# Designing a minibinder for a LysR-type domain protein

Our target is an HTH LysR-type domain-containing protein from Bacteroidota.

Target sequence: MVNLEWYRTFKAIYHTGTLTGAAQELLISQPNVSQHLSALEAHIGKQLFERKPRRMVPTDYGKLFYTQIIEAMDKLEQVESEFRYIRSSNLPLTCIGAPKEFFYTLLSSEIGKAPANFVFEFGLTKNLMEKLGKGKLYFVIATHCTDEKDIVYEPIREERFVLVANYNMDTDEFDHYIANGECDKAERWLCEQNWYAYSSDLAIIRRFWLENFRKRPAIKPRFIIPDFNSILKGISIGNGLTIASDYLVKELIEQKQLKEIWTGHKPATNTIYLTYDKNRATTAQIEMVRKLVQKQ

Starting binder: SFLDELLESDFPEEFKEALRRFKRFLKRRYGDKVDELSDEEILDELIKYLFQQEEEDPSEDIRDVLESEKFAELMRRARR

Here is the predicted structure of the unmutated complex.
């Protein structure tokens, strides 16, 4: 089996470009650096560097070897770094992936009360679920189910997508069209407004249009901002609208910074899940995280 | 069933593959109770499934199917 010190030495030589630079970085002697490299090359059966005057130049095999190991080496260094930051020796480490807006709105005020040391990672459900499968995350707050064996999906929240605008926006014309069943005029009025969108493909807006108007939105958003907290802040000060999850806007509506102007004829909903691998999470971890996320 | 009717229609193969994945998802989620779902419930779950990823939207081909008159007629029948 390969000695992991040889991999560390290879990486240091690759980054510093010299045996002396690697020795300084690793705090070992240059003869030990040279010995580690020779042992690795002998084990692999390929020369990984050419020795040049004052430089170690990777061979084609050296470049290939680097690209194949660097992700694994970075993972090991990340684990070491994360354990170094654990302050309480008696609390378990809990690694959770979540949507940024869910964390900000629902979890950020609650984590200080929970009996764990936490590492959070934000991202898209697809990417977070990949890390769950590799064991990098213990839990994921997912916006949809994936078709993966041994993964538990516990529903924790139904979110409803609602059309929201600045609290002071004049919607009398729109309200009149909706009240009188003038759907084509209502849709046209919406298309003429200043839209904030999360993405240029109009994701949630397209679903809302399909469910309520059965067509593609003829909307050219004035703003494309991939962060709903920023979108909602912009609308609360400006004159525009978007479609957002009800839990994101609840407080802003209560504070009269935003208003819900329409739910649609048919509410668009989504289920948010607590997900974990039943073979990796302990009962105690599951219960603790469940209490954390379901208090909402 | 509504799903079988969709699968036997002349929709694009990419959409039919999405329907087959959705059928497996329903069976995993509901088990034997999948047979108790109404056509409207299946349609609602299908729409949710196709749009459930806030980070992803259906492909342009799937989107065209969802907006077609053929699919609209099937939706109206399911919601009747």
């Amino acid at each position: 089996m390969v000695n992991l010190e040889w991999y560390r030495t290879f990486k240091a030589i690759y980054h510093t470009g010299t045996l002396t630079g690697a020795a300084q970085e690793l705090l070992i002697s240059q003869p030990n650096v040279s010995q580690h490299l020779s042992a690795l090359e002998a084990h692999i059966g390929k020369q990984l560097f050419e020795r040049k005057p004052r430089r170690m130049v990777p061979t084609d095999y050296g470049k290939l070897f680097y690209t194949q190991i660097i992700e694994a080496m970075d993972k090991l260094e990340q684990v070491e770094s994360e354990f170094r930051y654990i302050r309480s020796s008696n609390l378990p480490l809990t690694c959770i992936g979540a949507p940024k807006e869910f964390f900000y709105t629902l979890l950020s005020s609650e984590i200080g009360k929970a009996p764990a040391n936490f590492v959070f990672e934000f991202g898209l459900t697809k990417n977070l679920m990949e890390k769950l499968g590799k064991g990098k995350l213990y839990f994921v707050i997912a916006t949809h189910c994936t078709d993966e064996k041994d993964i538990v999906y516990e529903p924790i929240r139904e979110e409803r997508f609602v059309l929201v605008a600045n609290y002071n926006m004049d919607t009398d014309e729109f309200d009149h069209y909706i009240a009188n069943g003038e759907c084509d005029k209502a849709e046209r009025w919406l298309c003429e407004q200043n839209w904030y969108a999360y993405s240029s493909d109009l994701a949630i807006i397209r679903r809302f249009w399909l469910e309520n108007f059965r067509k593609r939105p003829a909307i050219k958003p004035r703003f494309i901002i991939p962060d709903f907290n920023s979108i909602l802040k912009g609308i609360s000060i400006g004159n525009g609208l978007t479609i957002a999850s009800d839990y994101l806007v609840k407080e802003l509506i209560e504070q009269k910074q935003l208003k819900e102007i329409w739910t649609g004829h048919k509410p668009a909903t989504n289920t948010i899940y607590l997900t974990y691998d039943k073979n990796r999470a302990t009962t105690a971890q599951i219960e603790m995280v469940r209490k954390l996320v379901q208090k909402q | 069933s509504f799903l079988d009717e969709l699968l036997e229609s002349d929709f694009p193969e990419e959409f039919k593959e999405a329907l087959r994945r959705f059928k497996r998802f329903l069976k995993r989620r509901y088990g034997d109770k999948v047979d108790e779902l109404s056509d409207e419930e299946i349609l609602d779950e299908l729409i949710k499934y196709l749009f459930q990823q806030e980070e992803e939207d259906p492909s342009e081909d799937i989107r065209d199917v969802l907006e077609s008159e053929k699919f609209a007629e099937l939706m109206r029948r399911a919601r009747r």

Every structure and binding outcome we discuss comes from a prediction model, and none has been measured.

## 1. E60D

We begin with E60D, which is predicted to be neutral. In the binder's fifth helix, E60 forms a salt bridge with target R216. Aspartate keeps the charge but is one carbon shorter, and it only grazes that arginine. The bridge appears dispensable here, and the starting sequence remains our working design.

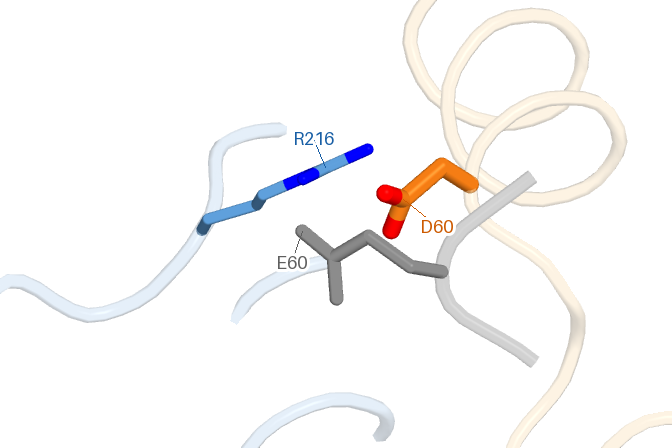
E60D beside target R216, with the old side chain in gray, the new one in orange and target residues in blue. Dashes in these pictures mark polar contacts in a single prediction; only those that persist from model to model count as bonds in the text.

## 2. F51L

F51L underperforms in silico. From the binder's fourth helix, F51 rests against target R206, R207 and L210. Arginine has a hydrocarbon stem behind its charged tip, so this patch can accommodate a broad aromatic ring. The smaller leucine may cover it less well, but this candidate cannot be placed reliably on the target, so that is only an inference. We keep F51.

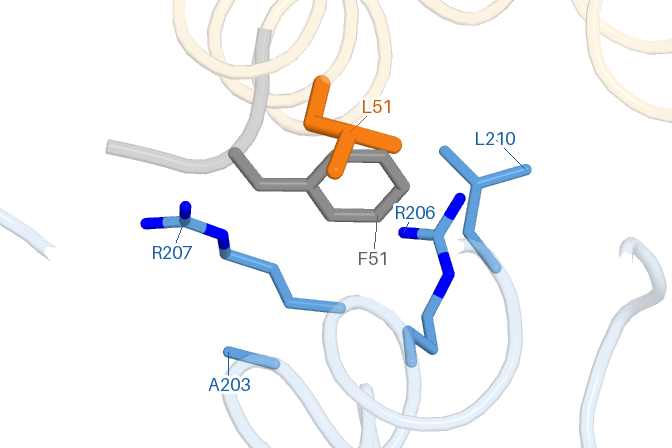
F51L with target A203, R206, R207 and L210.

## 3. E55D/R76Q

Together, E55D/R76Q are predicted to be harmless, though no improvement. Binder E55, in helix 4, touches target L124 and hydrogen-bonds to the backbone of T125, whereas aspartate merely brushes H144. In helix 6, glutamine removes the positive charge that R76 held near target R214, but finds no lasting partner. A loss and a gain might cancel, or both might be unimportant. We take neither replacement forward.

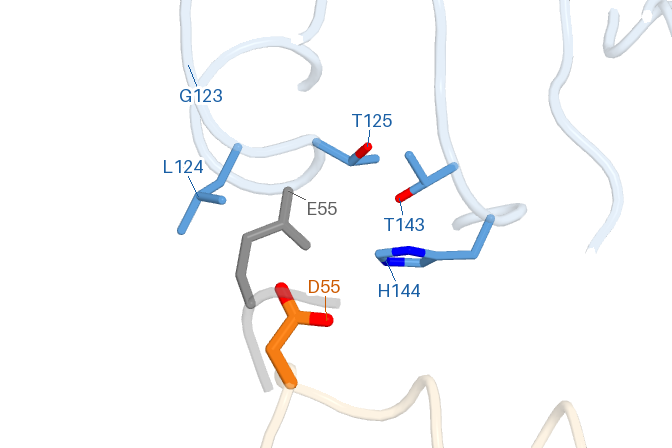
E55D near target L124, T125, T143 and H144.

## 4. A72I

Next comes A72I, and it is predicted to be helpful. The small alanine in binder helix 6 has no consistent contact with the target, while isoleucine reaches R214, plausibly adding nonpolar contact along its stem. The whole binder also shifts: its E54 pairs with target R206 and its E56 meets L124, while its D64 and L66 leave R216 and L210. The benefit may therefore extend beyond the new side chain. This becomes the working design.

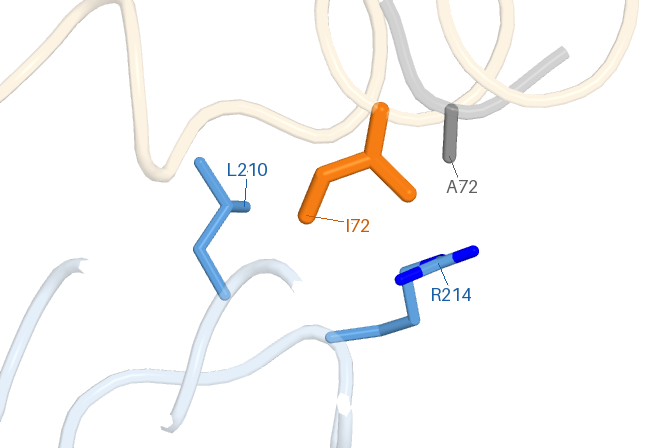
A72I with target L210 and R214.

## 5. R76D

R76D is computed to be favorable. In the working design, binder R76 makes no stable contact, but aspartate in its place forms a salt bridge with target R214. One helical turn away, binder I72 now also reaches target L210. Recall that glutamine here, in a paired replacement, brought no gain. That is consistent with an attractive charge doing more than simply removing a repulsive one. We carry D76 forward.

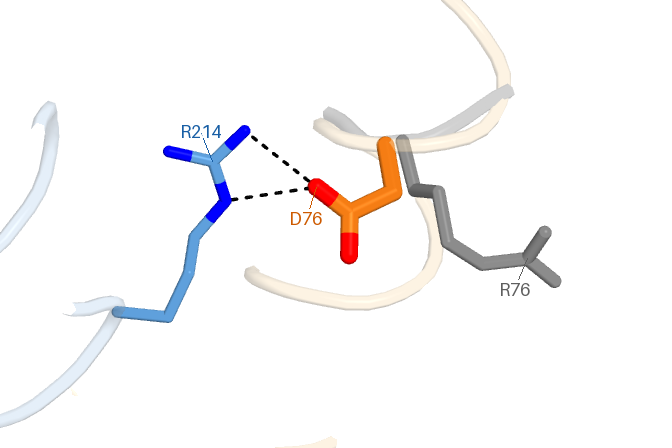
R76D beside target R214.

## 6. I47Y

Back in helix 4, I47Y is expected to hurt. Binder I47 lies against target R207, whereas tyrosine leans on L210 and E211. New contacts appear elsewhere, but binder F51 and E54 both lose target R206, and I72 loses L210. Perhaps the bulky ring disturbs how its neighbors sit on this target helix. Isoleucine stays.

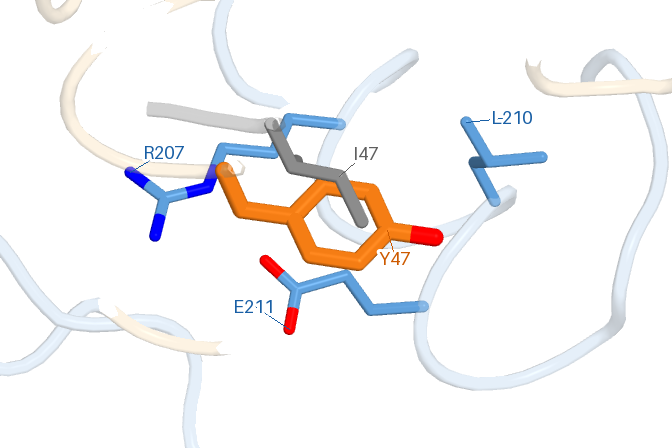
I47Y with target R207, L210 and E211.

## 7. I72L

With I72L, the prediction is neutral. Binder I72 touches both L210 and R214 on the target. Leucine, the same size but branched differently, retains only R214, and nearby binder M75 loses its contact with that arginine. Either hydrophobic shape seems adequate, and the working design keeps isoleucine.

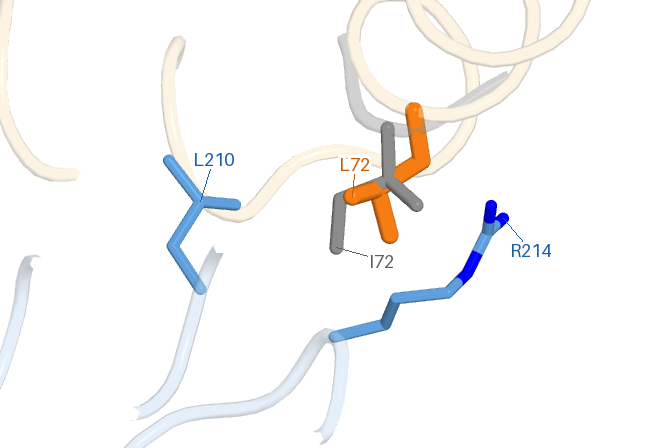
I72L with target L210 and R214.

## 8. F25Y/F51P

F25Y/F51P is predicted to be strongly deleterious. In binder helix 2, tyrosine preserves the contact of F25 with target C145 and adds a hydrogen bond to Y273. Proline at 51, however, gives up the ring's contacts with target R206, R207 and L210. It also lacks the backbone NH that a helix needs for hydrogen bonding. Proline is the likelier cause, although the pair does not isolate it. We leave both behind.

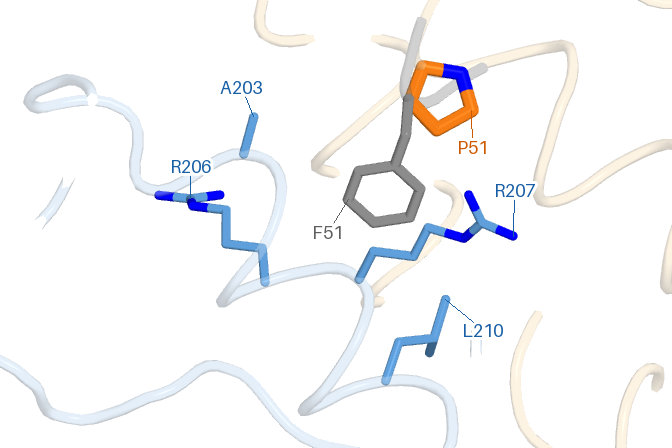
F51P with target A203, R206, R207 and L210.

## 9. I47K

I47K underperforms by a wide margin in silico. Where binder I47 touched target R207, lysine makes a salt bridge with E211, but also brings its positive charge close to target K266. Meanwhile, binder R79 loses its own bridge to E211, and M75 comes away from target L210 and R214. So the new ion pair may just displace an existing one, at the cost of nonpolar contact. As with tyrosine, losing the compact hydrophobic side chain seems to unsettle the neighbors, and we retain I47.

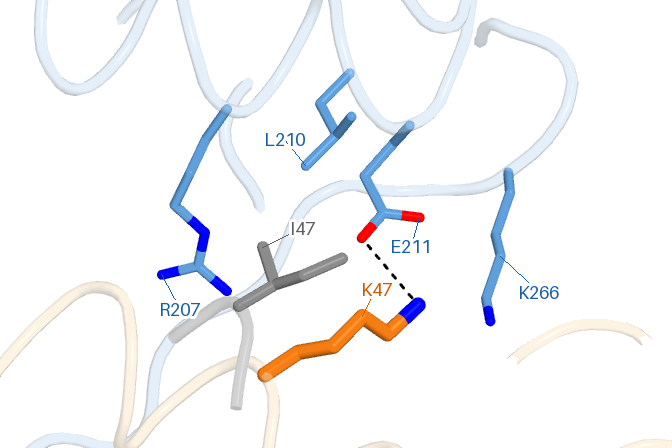
I47K with target R207, L210, E211 and K266.

## 10. F51E/Q53H

The pair F51E/Q53H is computed to be highly unfavorable. Both replacements lie in binder helix 4. Glutamate trades the ring's broad contact with target R206, R207 and L210 for a salt bridge to R206, and binder I72 also loses L210. Histidine gives up the faint contact between binder Q53 and target H144. We cannot divide the blame, but every candidate lacking F51 has fared worse, which suggests that covering this patch matters more than matching its charge. The working design is unchanged.

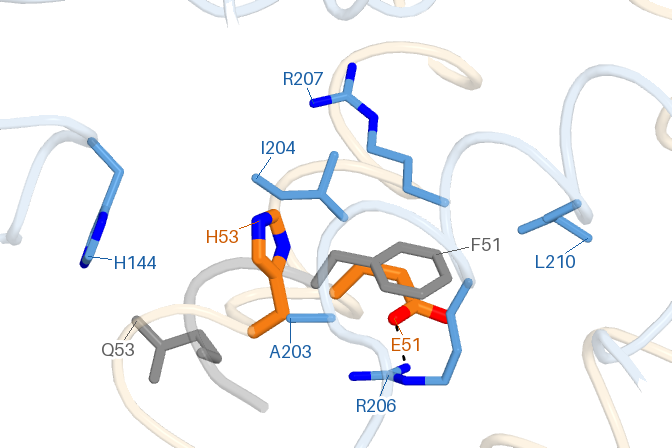
F51E/Q53H with target H144, R206, R207 and L210.

## 11. K48R

K48R is expected neither to help nor to hurt. Binder K48, in helix 4, touches T269 on a target strand. Arginine adds hydrogen bonds to that threonine and extends to N270, but its charge sits near target R207. Repulsion may offset the added bonding, and we stay with lysine.

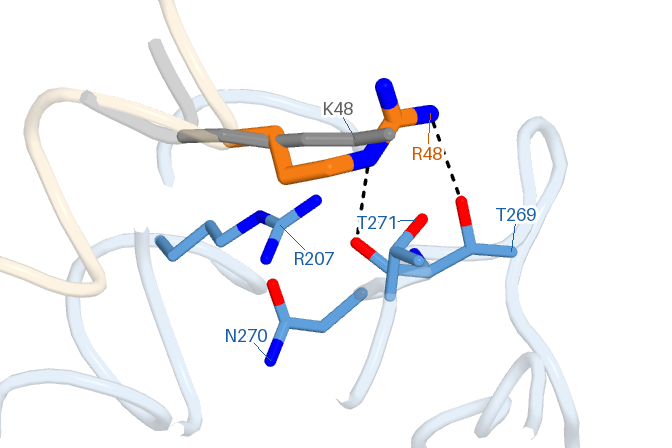
K48R with target R207, T269, N270 and T271.

## 12. R63L/E67D

Now we take R63L/E67D, which outperforms the working design in silico. Both positions are in binder helix 5. R63 pressed against target R206, positive against positive, while leucine settles against D201 and A203. Aspartate at 67 keeps the glutamate's salt bridge to target R216 and adds another to R206.

Notice that R206 exchanges a repelling neighbor for an attracting one, although it loses its bridge to binder E54. Farther away, binder K48 and Q52 gain hydrogen bonds to target T271. Better charge matching is a plausible explanation, but neither replacement can claim the credit alone. Both enter the working design.

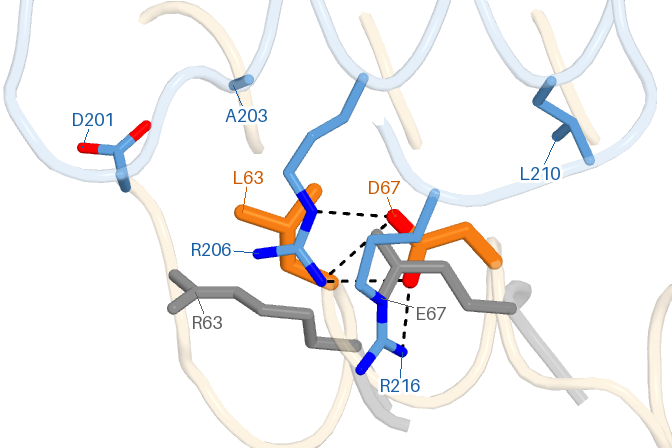
R63L/E67D with target D201, A203, R206 and R216.

## 13. E45K/E56Q

E45K/E56Q is predicted to be harmful. Position 45, in binder helix 4, has no regular target partner with either side chain. Binder E56, however, nestles against target L124 and T125, hydrogen-bonding to T125 and T143. Glutamine loses all of this and only skims D201. The binder shifts, and its R24 and K48 lose salt bridges to target D147 and E158. The carboxylate may be an anchor, though the charge reversal at 45 could also contribute. We keep both glutamates.

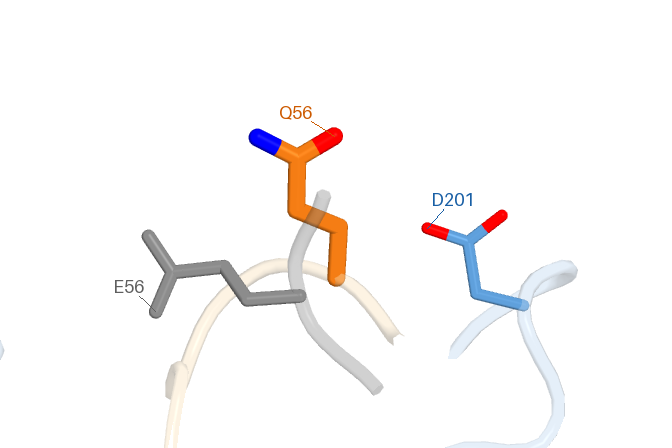
E56Q near target D201, with the old binder laid onto the new pose.

## 14. K70L

The prediction for K70L is unfavorable. Neither lysine nor leucine at this position in binder helix 6 consistently touches the target. Elsewhere, binder K48 loses target E158, N270 and T271, while binder R29 gains Y273. The contacts do not explain how the replacement produces this result. K70 stays.

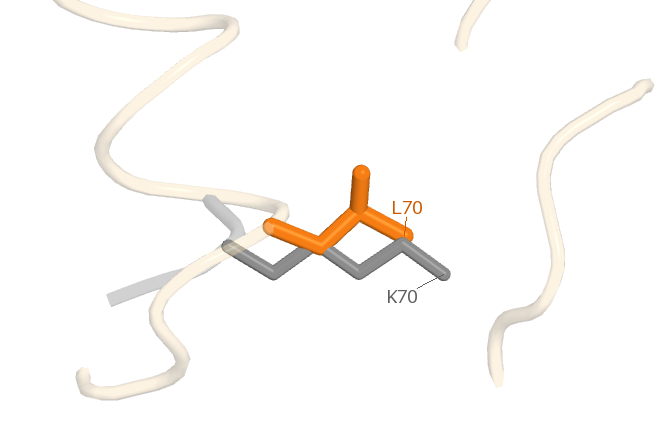
K70L, with the old binder laid onto the new pose and no target residue close enough to draw.

## 15. Q53N/L63R

Q53N/L63R is predicted to be very harmful. Shortening binder Q53 to asparagine weakens its contact with target H144. Restoring arginine at 63 abandons target D201 and A203 and puts positive charge back beside R206. The binder shifts, and its K48 loses target N270 and T271. This fits the idea that leucine suits position 63, but the accompanying replacement prevents a clean test. We adopt neither.

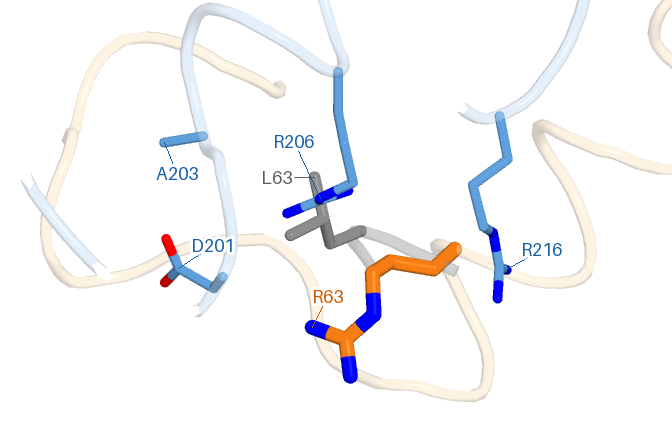
L63R with target D201, A203, R206 and R216.

## What this target wants

The best design is candidate 12, which carries R63L/E67D/A72I/R76D. It is predicted to bind far better than the start, with a confidently modelled interface.

Final binder: SFLDELLESDFPEEFKEALRRFKRFLKRRYGDKVDELSDEEILDELIKYLFQQEEEDPSEDILDVLDSEKFIELMDRARR

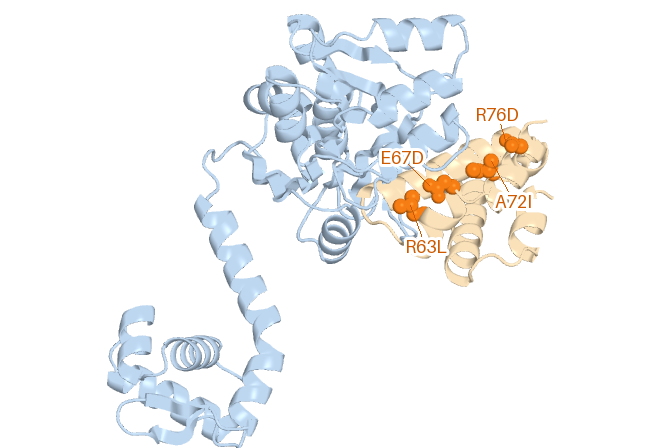
The final complex, with the target in pale blue, the binder in pale orange and side chains that differ from the start as orange spheres.

The predictions favor nonpolar cover for the target's surface around R206, R207, L210 and R214. On the binder, that means phenylalanine at 51, a compact isoleucine at 47, and isoleucine or leucine at 72, with M75 alongside.

Around that cover, they favor acidic side chains facing the target's arginines: binder D76 for R214, and D67 for R206 and R216, accompanied by leucine at 63. Binder E56 appears to anchor the edge at target T125 and T143, while position 48, facing the strand around N270, accepts lysine or arginine.

They argue against replacing F51, putting tyrosine or lysine at 47, or crowding target R206 with positive charge. And in these models, a new salt bridge is a poor bargain when it costs the binder its nonpolar contacts.